Target, a CheW-like domain-containing protein: MENMTEMTTDAATLALGEDLVEVETDKYLIFLSGGIYYGVDTKYVKEMLTQWETSITWLPMLPPDIRGVMNLRGGIVPIVDFRLMTGCMPEDKFCTVILDMEGTQIGIMVDEVDQTIDIQKNHILPVPHQSDMTAQKMVTGMYSLPGGKKTLMVLDCTQLLYGHQ

Starting minibinder: QNYSLRQRLVFAIMQRLREILQEKLDNGDVGIDIDEDGRTNREVILELFEEDRKIREDPEPTNGEFTKLLSKFAEIFDRVQ

Here is the predicted structure of the unmutated complex.
Amino acid sequence: MENMTEMTTDAATLALGEDLVEVETDKYLIFLSGGIYYGVDTKYVKEMLTQWETSITWLPMLPPDIRGVMNLRGGIVPIVDFRLMTGCMPEDKFCTVILDMEGTQIGIMVDEVDQTIDIQKNHILPVPHQSDMTAQKMVTGMYSLPGGKKTLMVLDCTQLLYGHQ
Amino acid sequence: QNYSLRQRLVFAIMQRLREILQEKLDNGDVGIDIDEDGRTNREVILELFEEDRKIREDPEPTNGEFTKLLSKFAEIFDRVQ
Repeated sequence: MENMTEMTTDAATLALGEDLVEVETDKYLIFLSGGIYYGVDTKYVKEMLTQWETSITWLPMLPPDIRGVMNLRGGIVPIVDFRLMTGCMPEDKFCTVILDMEGTQIGIMVDEVDQTIDIQKNHILPVPHQSDMTAQKMVTGMYSLPGGKKTLMVLDCTQLLYGHQ
Repeated sequence: QNYSLRQRLVFAIMQRLREILQEKLDNGDVGIDIDEDGRTNREVILELFEEDRKIREDPEPTNGEFTKLLSKFAEIFDRVQ
């Protein structure tokens, strides 16, 4: 029993609410790798593949974290193991997250994909200058997950893909 | 030198594919298939090696060039396995 009048009223209410609220939020996909929660902006996430959907052409004798390539509907996507790249032991099970930044596609293998959440930019706190070298260069900040017991490491996809290693 | 993750992935994968394909060329293990353009697998591999050499000598190759080259290498690799 929905009608056009209710939709119009809801849109006007939302517009007024947006004017009264700081609205710089972004949506992040949460994944687990090596016991650490990470968040990646969903605008860079093309798709997520189960282990069964991840059909990697494994290339031998590459650096351990570089697993090979995948033919994804006619496009060739390099696959890196994010767990190994960050110095962690991979779990037996994995998921693959396909990232796309301006036509550059890379697949990252992670332990698990969880959910998406909205994060206000001003709630992202800087990473302490302590030398946790594996995460520091690709992480833009930290965010406390609801309940306050878990910390999300917020990935900078520009640093991940184009930053110097 | 300092390389991005993208550069590291492409360089490592391309180098490994070159090594495998060179070994197959040396052993004559590339099959007898002919593509739509009338090229043998050997001819395709040699053309890709030349294209790869030109790109490696380019001080500022584009991302599109690397992606297209990687796709061509992966395709011929899959055919000659």

Binding was never measured; all structures and outcomes here were computed predictions.

The first step replaced binder N63, in helix 3, with leucine (N63->L), and the predicted verdict was an impaired binder. The asparagine had no persistent contact with the target, and the leucine variant could not be placed reliably, so the contacts did not explain the loss. The start remained the running best.

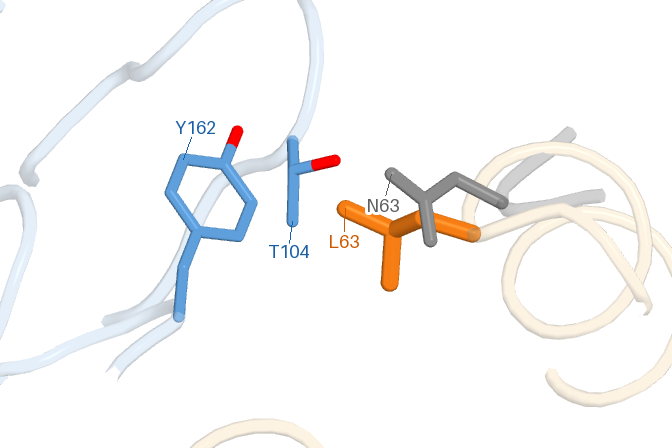
N63->L near target T104 and Y162, with the old side chain gray, the new one orange and target residues blue. Each close-up shows one of several predicted models, with close polar atoms joined by dashes; only those that persist from model to model count as bonds in the text.

R6->F in binder helix 1 sent predicted binding sharply up against the running best. Arginine had rested on target T104 and Y162, whereas phenylalanine lay against P78, T104, I106 and L161, its backbone hydrogen bond moving from L161 to L160. An aromatic ring probably suited this largely nonpolar patch better than a charged chain. The replacement was carried forward.

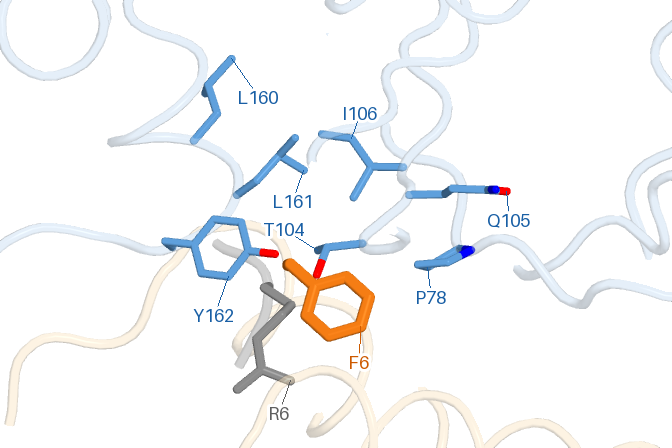
R6->F among target P78, T104, I106, L160 and L161.

What L5->Y with N63->D did was leave predicted binding about as it was. Tyrosine kept target M85 but gave up I106 and L160, its backbone bonding to L161 and G163 instead. Aspartate kept the hydrogen bond to target T104 and exchanged the one to L161 for Y162. Neither replacement was retained.

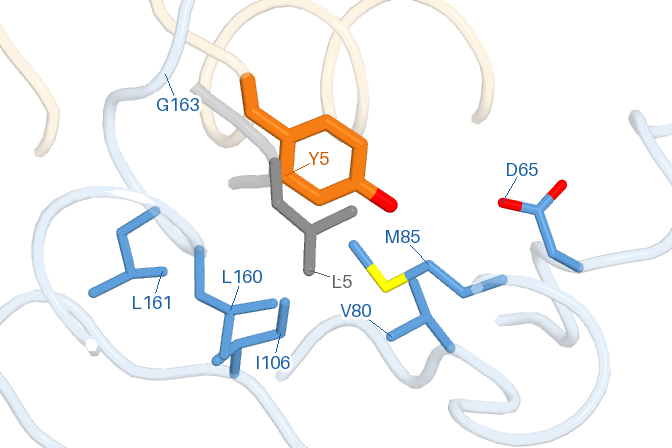
L5->Y with target M85, I106, L160, L161 and G163.

For F6->L with S71->W, the computed verdict was a badly impaired binder. Leucine sat on target T104 and Y162, much as arginine had, losing P78 and I106. Tryptophan leaned on target I76 and hydrogen-bonded to its backbone, where serine had only grazed it. Losing the ring at position 6 was a plausible cause, though not separated from its partner.

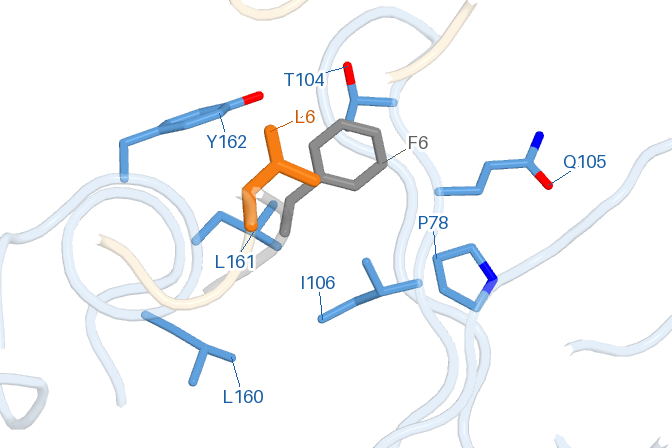
F6->L beside target P78, T104, I106 and Y162.

L9->F with N63->R took predicted binding far below the running best. Binder L9 had nestled among target I66, P78, V80 and I106, while binder N63 by now hydrogen-bonded to target T104 and the L161 backbone. The variant had no trustworthy placement, leaving its contacts unknown and the blame undivided.

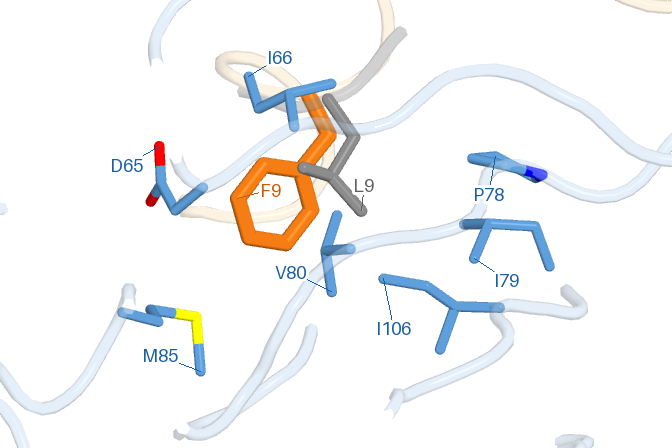
L9->F among target I66, P78, V80 and I106.

The effect of N63->S alone was to reduce expected binding. Serine kept the hydrogen bond to target T104 but lost L161 and Y162, and binder L5 and F6 lost their backbone bonds to target L160. The shorter side chain may have been unable to bridge T104 and the target's C-terminal stretch in this design.

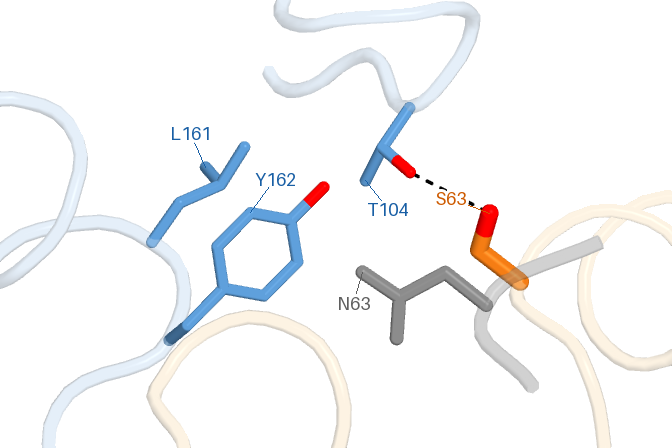
N63->S with target T104, L161 and Y162.

The L9->W variant was predicted to be an equivalent binder. Tryptophan kept target I66, V80 and I106, left P78, and reached M85 and L160. Meanwhile binder L5 lost target M85 and I106, suggesting that the large ring took over surface its neighbour had covered. It was not kept.

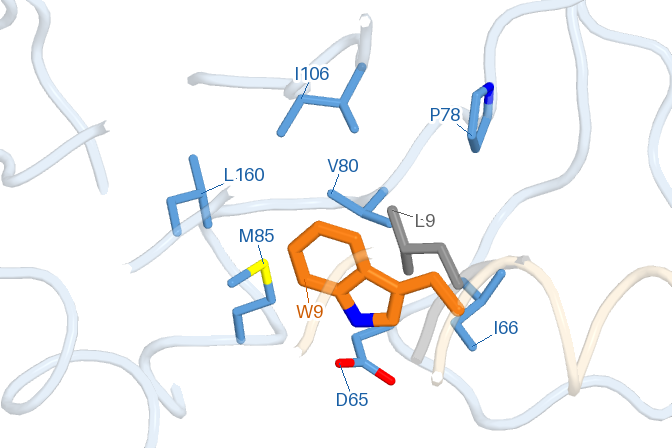
L9->W among target I66, V80, M85, I106 and L160.

With L17->V and N63->D, modelled binding fell steeply against the running best. Valine still touched target L59, as leucine had. Aspartate held target T104 but not L161 or Y162, and the binder's backbone bonds to target L160 disappeared. Since aspartate had been tolerated alongside L5->Y, the shorter side chain at 17 was a suspect, though never tested alone.

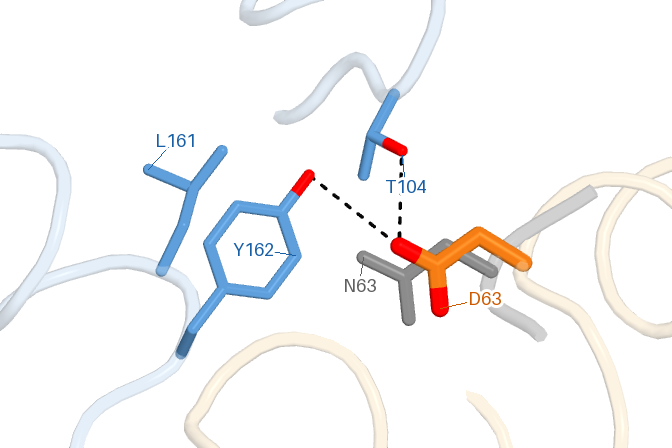
N63->D beside target T104, L161 and Y162.

What L5->Y with L9->V did was boost predicted binding. Tyrosine kept target M85 and L160, exchanged I106 for V80 and T134, and hydrogen-bonded to D65, which lost its salt bridge to binder R8. Valine retained target I66 and V80 but released P78 and I106. The smaller residue at 9 may have let the ring settle differently than in its earlier pairing. Both replacements joined the running best.

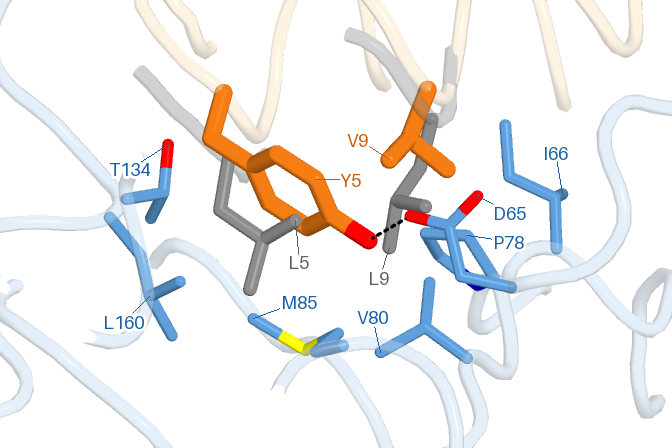
L5->Y and L9->V with target D65, I66, V80, M85, T134 and L160.

The predicted verdict on D29->E with N63->P was a severely impaired binder. Binder loop position 29 had no lasting target contact either way, and proline touched target T104 just as asparagine did in the running best. These contacts explained little. Proline lacks a backbone amide hydrogen and might have disturbed helix 3.

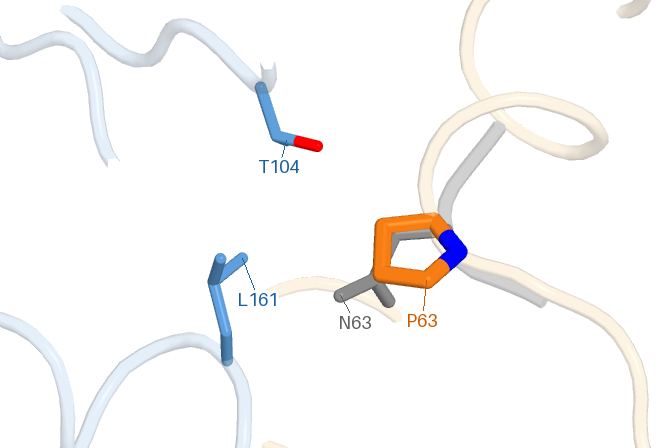
N63->P near target T104 and L161.

Y5->V with A12->L left expected binding flat against the running best. Valine stayed on target L160 but lost V80, M85, T134 and the hydrogen bond to D65. Leucine at 12 added target I66 to alanine's contact with target P63. Extra nonpolar contact there may have offset the loss at 5, but the pair was not adopted.

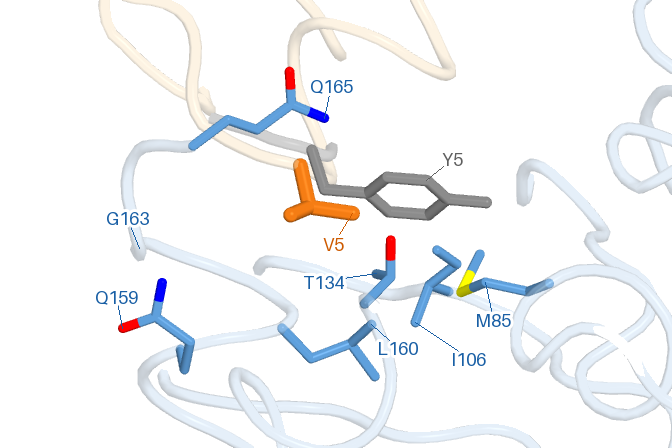
Y5->V with target M85, T134, L160 and G163.

Together, N2->P and A12->E did little to predicted binding. In the binder's N-terminal loop, proline traded asparagine's hydrogen bond to the target H164 backbone for contact with G163 and Q165. Glutamate reached target P63 and I66, as leucine had, suggesting that position 12 accepted quite different chemistries.

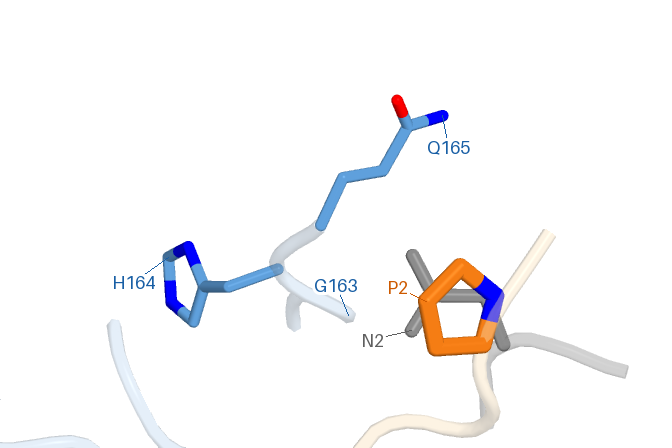
N2->P beside target G163, H164 and Q165.

For I34->E with N63->D, the computed verdict was an equivalent binder. Binder loop position 34 engaged the target in neither form. Aspartate added hydrogen bonds to target T104 and Y162, while binder Y5 lost target T134. The added polar bonds brought no evident net gain, and the running best stood.

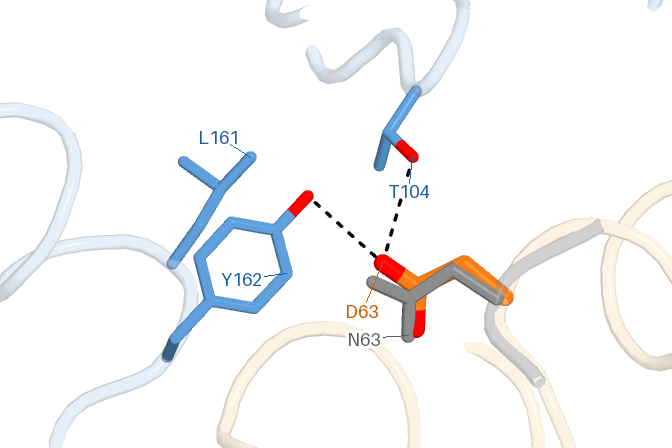
N63->D with target T104, L161 and Y162.

F6->D with N63->G drove predicted binding far down from the running best. Aspartate abandoned target P78, T104 and I106 for L161 and Y162, and glycine lost asparagine's contact with T104. A carboxylate would be costly to bury where the ring had been, and glycine could loosen helix 3, so either might have contributed.

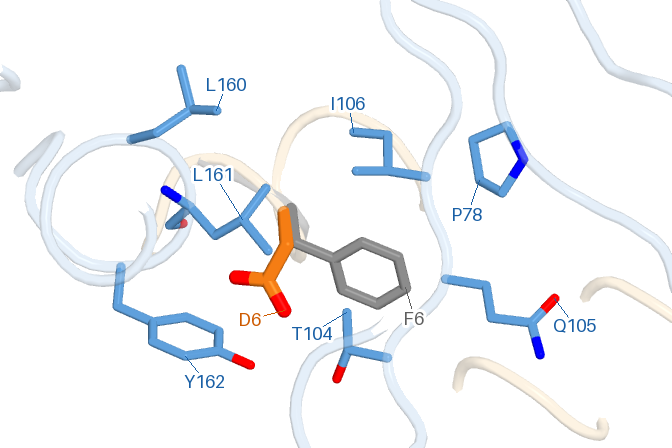
F6->D among target P78, T104, I106, L161 and Y162.

What K54->A with G64->A did was leave modelled binding essentially unchanged. These binder positions, in helices 2 and 3 respectively, had no regular contact with the target before or after, which fitted the result.

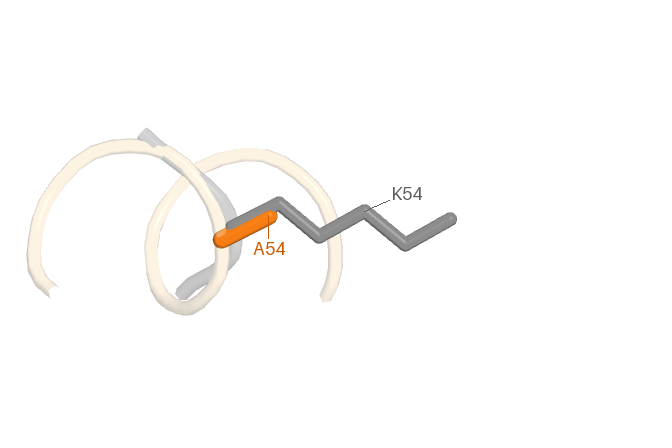
K54->A, with no target residue near enough to draw.

The Q1->S variant came out as an equivalent binder in the prediction. Glutamine had no stable partner, whereas serine made a backbone hydrogen bond with target Q165, which also bonded to binder R8. Links to a chain end may have been too mobile to matter, and the replacement was dropped.

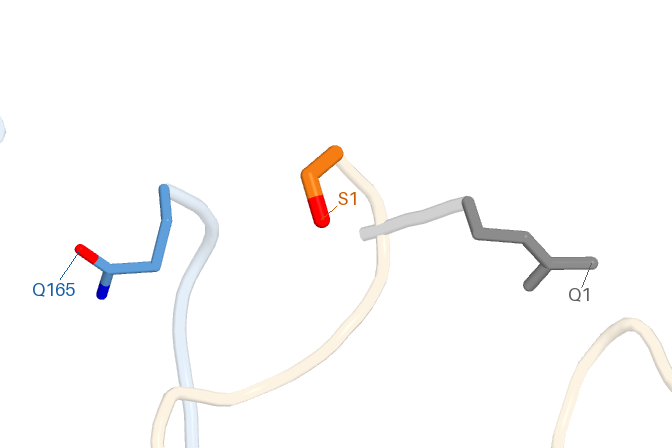
Q1->S near target Q165, with the old binder laid onto the new pose.

L48->I with F66->L moved predicted binding up against the running best. Neither binder position, in helices 2 and 3 respectively, consistently touched the target before or after, although binder F6 regained target L161. Altered packing within the binder was a possible cause, but direct contacts gave no explanation. Both replacements were carried forward.

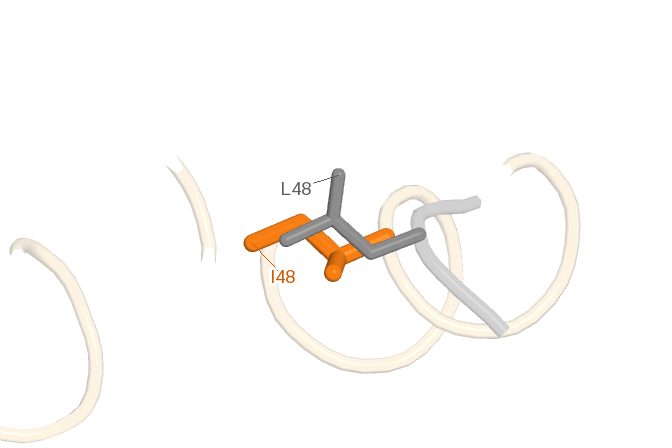
L48->I, with no target residue close enough to show.

The net effect of F11->L with F77->H was to leave expected binding where it stood. Binder position 11 had no sustained target contact with either side chain. In helix 3, F77 had rested on target T57 and L59, which histidine only brushed, so that contact seemed to contribute little. The pair was not kept.

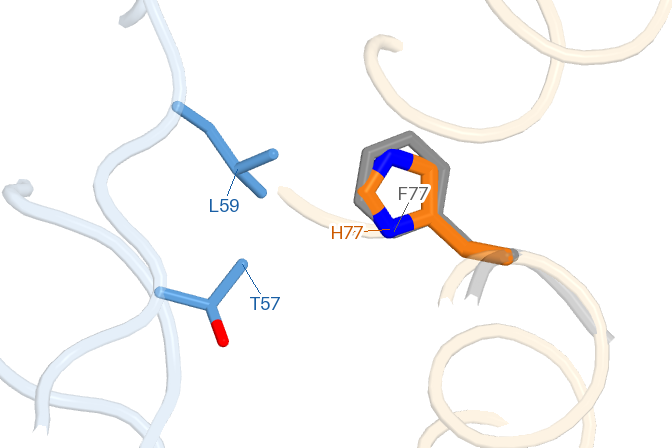
F77->H beside target T57 and L59.

The best design overall, predicted to bind far better than the start, carried L5->Y, R6->F, L9->V, L48->I and F66->L: QNYSYFQRVVFAIMQRLREILQEKLDNGDVGIDIDEDGRTNREVILEIFEEDRKIREDPEPTNGELTKLLSKFAEIFDRVQ

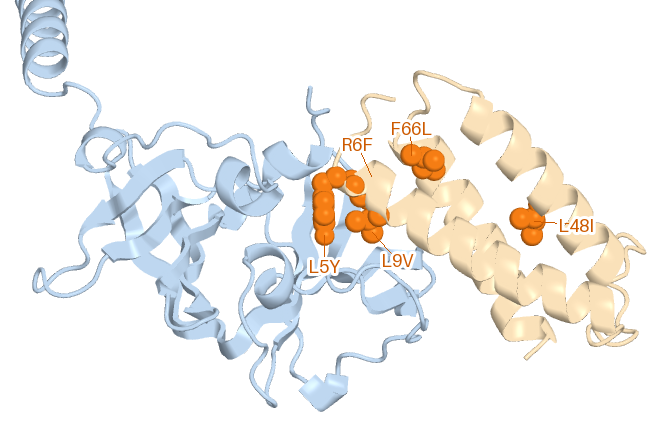
The final complex, target pale blue and binder pale orange, with side chains that differ from the start as orange spheres.

The predictions favored a largely nonpolar face on binder helix 1, above all phenylalanine at 6 against target P78, T104, I106 and L161. They also favored tyrosine at 5, covering target V80, M85, T134 and L160 and hydrogen-bonding to D65, paired with valine at 9 on target I66 and V80. In the best design, the backbones of binder residues 5 and 6 both bonded to target L160. Further along, binder I13 met target L62, I66, V69 and P78, and binder R16 bonded to the target P60 backbone, though neither was varied. Leucine remained the safer choice at 17, against target L59.

On helix 3, the predictions favored asparagine at 63 beside target T104, with aspartate tolerated in some pairings, while binder L70, S71 and A74 covered target I76. Away from the interface, binder I48 and L66 helped as a pair, and positions 1, 2, 12 and 77 at the contact surface looked permissive. The predictions argued against arginine at 6 and leucine or serine at 63. With less certainty, because they came in pairs, they also argued against leucine or aspartate at 6, phenylalanine at 9, valine at 17, tryptophan at 71, and arginine, proline or glycine at 63.